The starting design was a 91-residue minibinder set against transcription elongation factor Spt5 from Methanocaldococcus jannaschii. All structures and binding effects described here were computed, and none was measured.

Target sequence: MIFAVRTMVGQEKNIAGLMASRAEKEQLDVYSILASESLKGYVLVEAETKGDVEELIKGMPRVRGIVPGTIAIEEIEPLLTPKKIIENIEKGDVVEIIAGPFKGERAKVIRVDKHKEEVTLELENAAVPIPITLPVEGVKIVSKHKD

Starting binder: SNSYYLVFIFQGKKLVLSLDIDSNNTDNPYLPILFLKAFYEVLKFKQGEKVEKEKLEELIKRLEEVAKEDPKFAKNAKEMIEILKEILKEL

Backbone model:
Amino acid sequence: MIFAVRTMVGQEKNIAGLMASRAEKEQLDVYSILASESLKGYVLVEAETKGDVEELIKGMPRVRGIVPGTIAIEEIEPLLTPKKIIENIEKGDVVEIIAGPFKGERAKVIRVDKHKEEVTLELENAAVPIPITLPVEGVKIVSKHKD
Amino acid sequence: SNSYYLVFIFQGKKLVLSLDIDSNNTDNPYLPILFLKAFYEVLKFKQGEKVEKEKLEELIKRLEEVAKEDPKFAKNAKEMIEILKEILKEL
């Protein structure tokens, strides 16, 4: 089960670190902890029960309590997908491929599929255009497009 | 900036990751995203959700490349690979 723990804004990482130490030392049934800059004032905790989370945070400073209910796994996926990187890749951008057999090659973005999180690329050094499709995490922007 | 602090406690092992996704100053922005995807698949498994064997195998291969090529993340990549392989045995 996944719970949201309310914290003082700016303390999320510190509290997550304290949680990690206590869960290990006291052998609590806590399985994962997530703090994200995009989720201010909260730390997400995976535990066997709510009671495990209550024990985890007992007496912990700058913790305000447990949000009623649990967090569905589908609500967590967007938190783990960095929107800034995806929103910055546009048709016409020049990218460098950073993994796989084309690592180190430069390519021009000819299409972006935001739903699949994929980019279709044309290699700059190919004598014949060779479109390849890669996940957005497999490229980095070298140069932005010009209108 | 997009930063993440992730902790796994899995089969007596603790994996701690501090990730910065702000690509302007990172040597390899792909690495943080790869770890986030792996974290999500482990979380799905722990929640009883369907995890595809082929997706775990792909993540392991990508993480093995990290372990060879990036000394800064090699330890974390090997730790994540071990977790993913344990999940594979149960699929």

The binder's first strand paired with the backbone of target Y31, I33 and A35, and binder S3 extended the pairing to target E37. Its first helix laid L36, F39, Y40 and L43 across a hydrophobic patch formed by target I73, I76, L80 and P82. Each round edited the incumbent, the best design up to that point.

Round 1 made Y4H+Y5I+D22Q. Binder Y4 had touched target S36, L79 and L80, Y5 had met target A16, G17 and A35, and D22 had no stable partner. In this variant, predicted recognition of the target was greatly improved, and it became the incumbent. The pose shifted: binder H4 paired with target E37 and lay against target K13, while binder L6 took over the pairing with target A35. I5 made little contact and Q22 none that lasted. The new strand register probably fitted better, though no single edit could be credited.

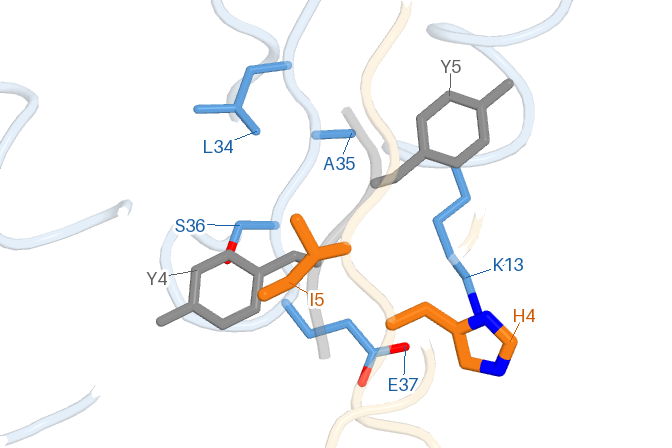
Y4H+Y5I near target K13 and L34 to E37, with the old binder overlaid on the new pose, old side chains gray, new ones orange and target residues blue. In every panel, a dashed line is a polar contact in that particular model; the text goes by what most predictions agree on, which may be fewer bonds.

Round 2 made S3N+F10V+Y30K. Binder S3 had grazed target E37, F10 had nestled among target A20, A23, E24, V30, Y31 and I33, and Y30 had met target I85, E137, V139 and K140. The edits rendered the modelled binder far less sticky. V10 kept only target Y31, K30 moved to target P135, and N3 stayed peripheral. Losing two well-packed rings was a plausible cause, but their shares were not separated.

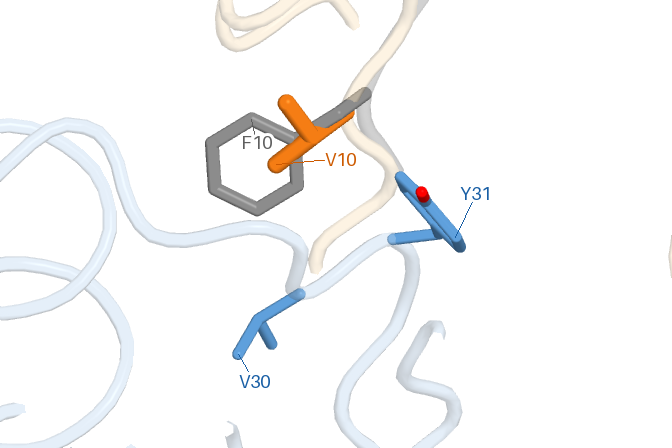
F10V beside target V30 and Y31, with the old binder overlaid on the new pose.

Round 3 made K46E, where the lysine had touched target E46 and hydrogen-bonded to the backbone of target Y31. Grafting it onto the incumbent slightly improved the predicted grip, and it was kept. The glutamate lost that bond and sat near the like charge of target E46, so the contacts did not explain the gain.

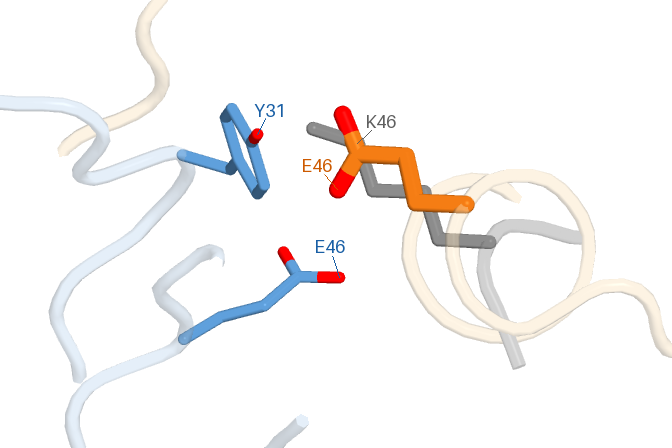
Binder K46E beside target Y31 and E46.

Round 4 made H4Y+F8L+L36F. Binder H4 had engaged target K13 and E37, F8 had covered target A16, G17, A20 and I33, and L36 had touched target L80. Predicted recognition was slightly poorer than in the incumbent. Y4 preserved the pairing with target E37 and F36 still met target L80, but L8 no longer reached target G17 or A20. Thinner packing may have contributed.

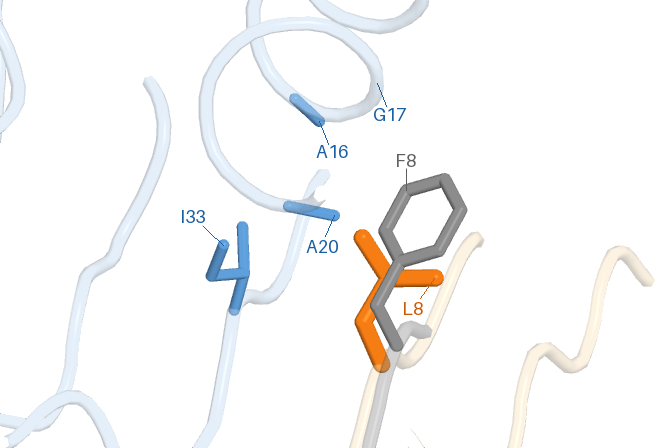
F8L against target A16, G17, A20 and I33.

Round 5 made H4Y+L6Y+F8L, repeating two of those edits and replacing a leucine that had rested on target K13 and paired with target A35. The modelled binder was about as sticky as before, and the incumbent stayed. Y4 again paired with target E37, while Y6 added target A16 and G17, perhaps making up for the smaller side chain at position 8.

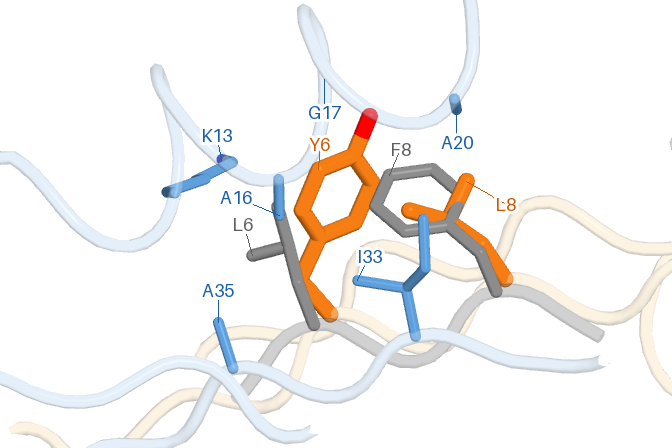
L6Y+F8L among target K13, A16, G17, A20, I33 and A35.

Round 6 made H4Y alone, replacing the histidine that hydrogen-bonded to target K13 and paired with target E37. This greatly loosened the predicted grip. The pose shifted, Y4 returned to target S36, L79 and L80, and binder L6 lost its pairing with target A35. Tyrosine apparently allowed the starting register to return, although it had not done so alongside the other edits of rounds 4 and 5.

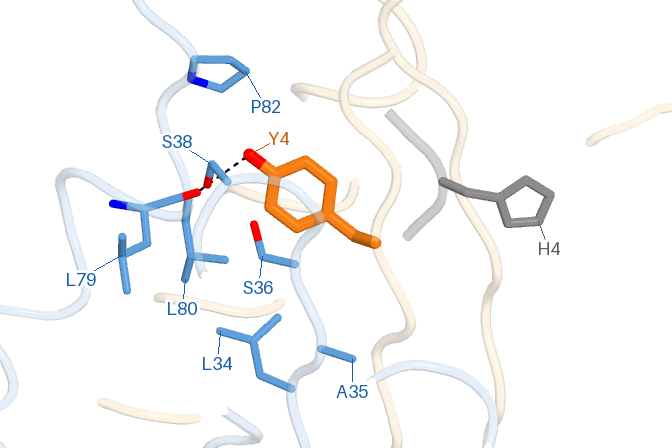
H4Y near target L34 to S36, L79, L80 and P82, with the old binder overlaid on the new pose.

Round 7 made H4F+E46H+E65K. Binder H4 had held target K13 and E37, binder E46 had faced target E46, and E65 had brushed target A99. In this variant, computed recognition was far poorer. H46 hydrogen-bonded to target E46 and K65 made little contact, but the pose shifted and the backbone pairings of binder positions 4 and 6 were lost. The displaced strand was the likeliest cause.

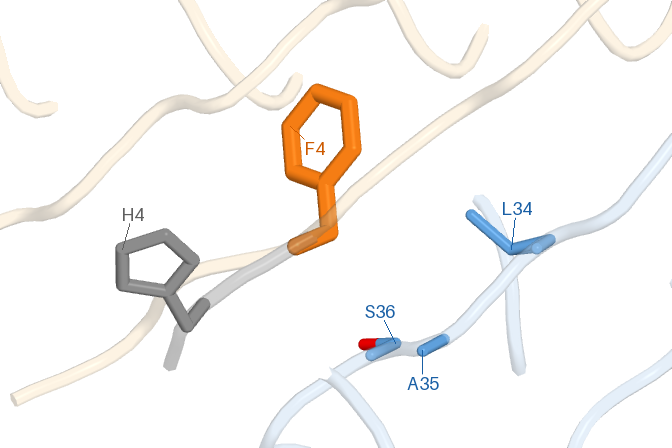
H4F beside target L34, A35 and S36, with the old binder overlaid on the new pose.

Round 8 made L43I at a helix position that had touched target I73. The edit rendered the binder less sticky in the prediction. I43 kept that contact and added target I2, so lost contacts were not the explanation. A beta-branched side chain may have suited the helix less well.

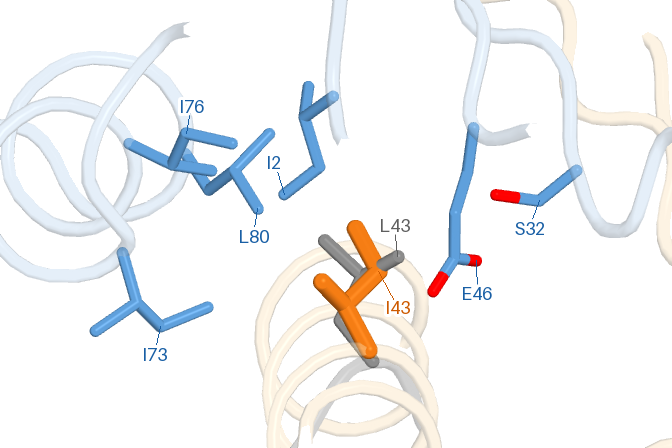
L43I among target I2, S32, E46, I73, I76 and L80.

Round 9 made E46R, replacing the binder glutamate that sat against target E46. Grafting it onto the incumbent improved the predicted grip, and it was carried forward. R46 formed a salt bridge with target E46 and a hydrogen bond to the backbone of target Y31. Since lysine had ranked slightly below glutamate, arginine's reach and ability to bond to both partners probably mattered more than charge alone.

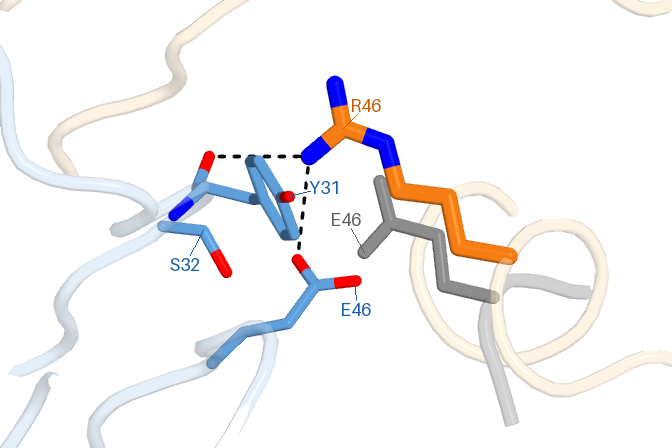
Binder E46R beside target Y31, S32 and E46.

Round 10 made E65I in the second helix, where the glutamate had skimmed target A99 and G100. Predicted recognition was probably poorer than in the incumbent. I65 met target P135, while binder L43 lost target E46 and I76, possibly trading central packing for a peripheral contact.

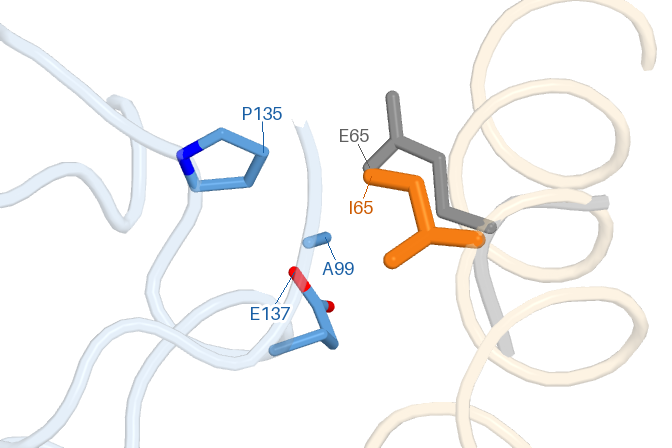
E65I near target A99, P135 and E137, with the old binder overlaid on the new pose.

Round 11 made R62T, removing an arginine in faint contact with target E137. The modelled binder came out neither clearly more nor less sticky, and the edit was not kept. T62 only grazed target I98, suggesting that the position contributed little.

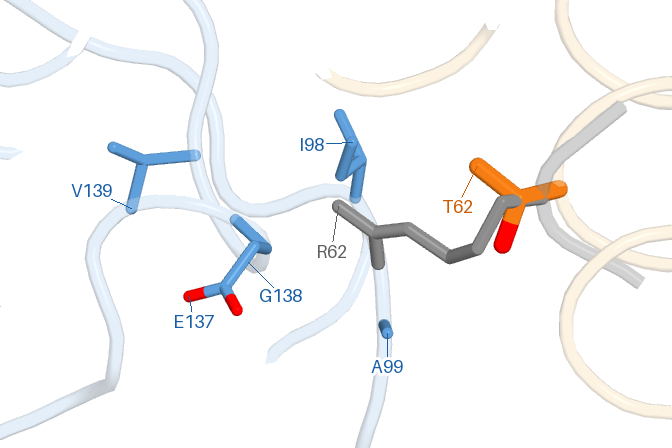
R62T near target I98, A99 and E137 to V139.

Round 12 made H4F alone, with the histidine still lying against target K13 and E37. It left the predicted grip essentially unchanged, and H4 stayed. F4 lay along target A35 to E37 and kept the backbone pairing. Set beside round 7, this suggested that the register mattered more than the particular ring.

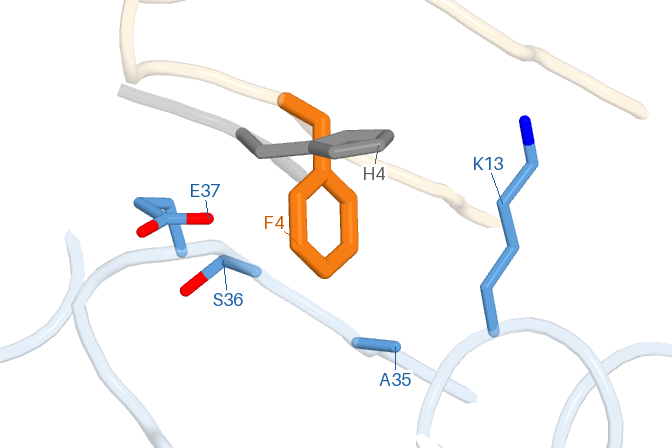
H4F beside target K13, A35, S36 and E37.

Round 13 made I5P+L6Y+L15R. Binder I5 had touched target S36, L6 had met target K13 and A35, and L15 had scarcely reached target E24. In this variant, predicted recognition was poorer. R15 gained a salt bridge with target E24 and Y6 sat as in round 5, but P5 made only light contact and binder H4 lost its pairing with target E37. Proline, which lacks a backbone NH, may have disturbed the strand, though it was not tested alone.

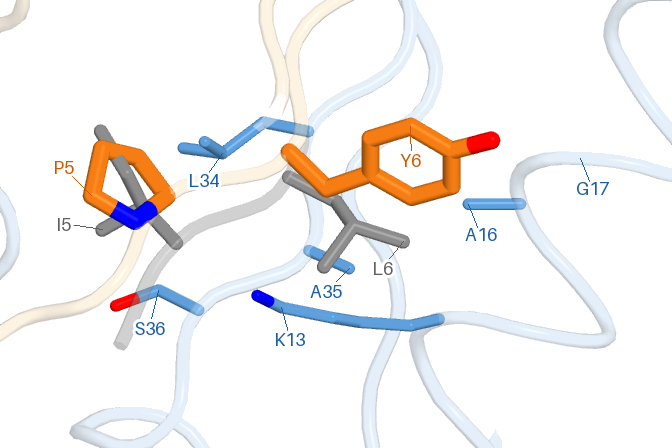
I5P+L6Y near target K13, A16, G17 and L34 to S36.

Round 14 made R62H, again replacing the arginine that brushed target E137. Computed stickiness was about the same, and R62 remained. H62 touched target K116 to no evident benefit, consistent with a tolerant position.

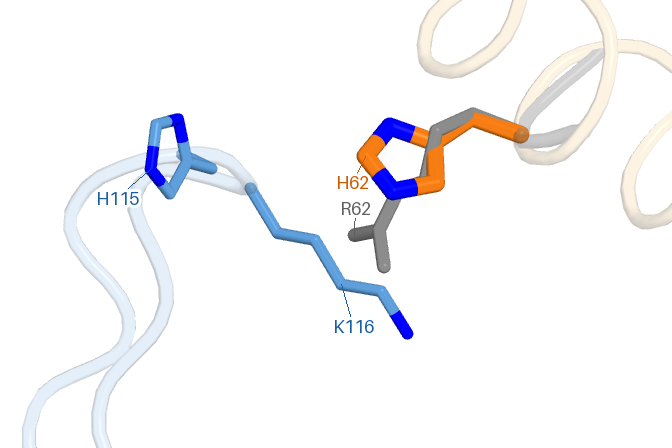
R62H near target H115 and K116, with the old binder overlaid on the new pose.

Round 15 made L36Y, where the leucine had rested on target L80 and P82. Adding it to the incumbent loosened the predicted grip. Y36 kept both partners, but binder L43 lost target I2 and E46. The larger, more polar ring may have altered how the helix sat on this hydrophobic patch.

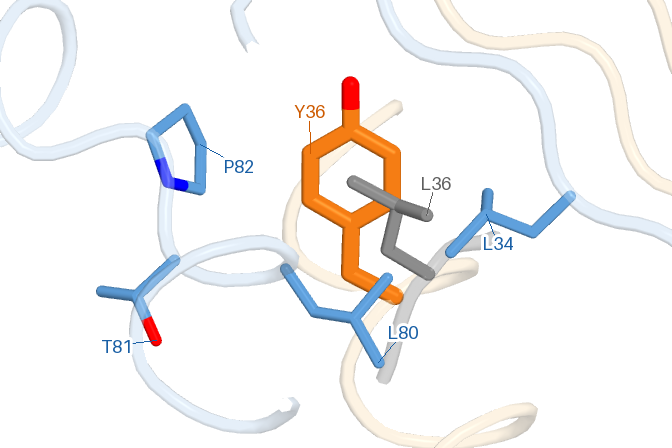
L36Y against target L34, L80, T81 and P82.

Round 16 made F8I, replacing the ring that spanned target A16, G17, A20 and I33. Predicted recognition was about equal to that of the incumbent, which was retained. I8 kept target A20 and the backbone pairing with target I33, which apparently sufficed.

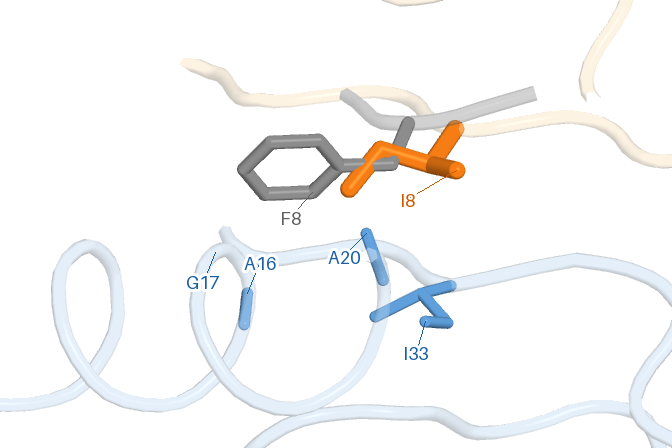
F8I against target A16, G17, A20 and I33.

The best design overall came from round 9. It carried Y4H+Y5I+D22Q+K46R relative to the start, ranked far above it, and had a confidently predicted interface.

Final binder: SNSHILVFIFQGKKLVLSLDIQSNNTDNPYLPILFLKAFYEVLKFRQGEKVEKEKLEELIKRLEEVAKEDPKFAKNAKEMIEILKEILKEL

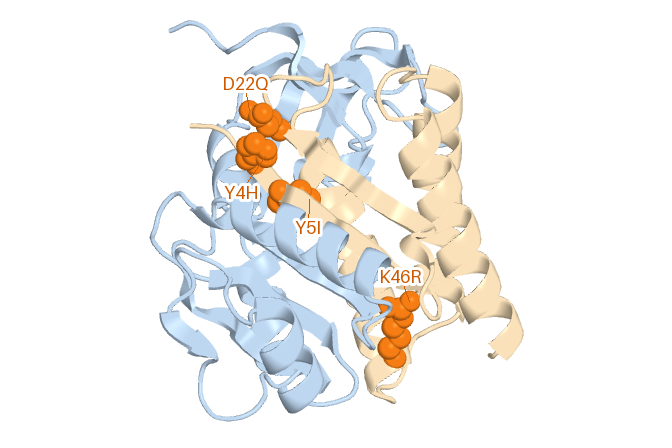
The final complex, with the target pale blue, the binder pale orange and side chains that differ from the start as orange spheres.

For this target, the predictions favored a strand whose positions 4, 6, 8 and 10 paired with target E37, A35, I33 and Y31. Histidine was the safest choice at binder position 4, since tyrosine and phenylalanine held that register only in some backgrounds. Position 8 accepted phenylalanine or isoleucine, while the rings at 10 and 30 seemed worth keeping, although they were changed only together. Along the helix, the predictions favored leucines at 36 and 43 against the target's hydrophobic patch, and arginine at 46 to engage target E46 and the Y31 backbone. Binder position 62 was tolerant. The predictions argued against tyrosine at 36, isoleucine at 43 and probably at 65, possibly proline in the strand, and above all edits that let the strand slip out of register.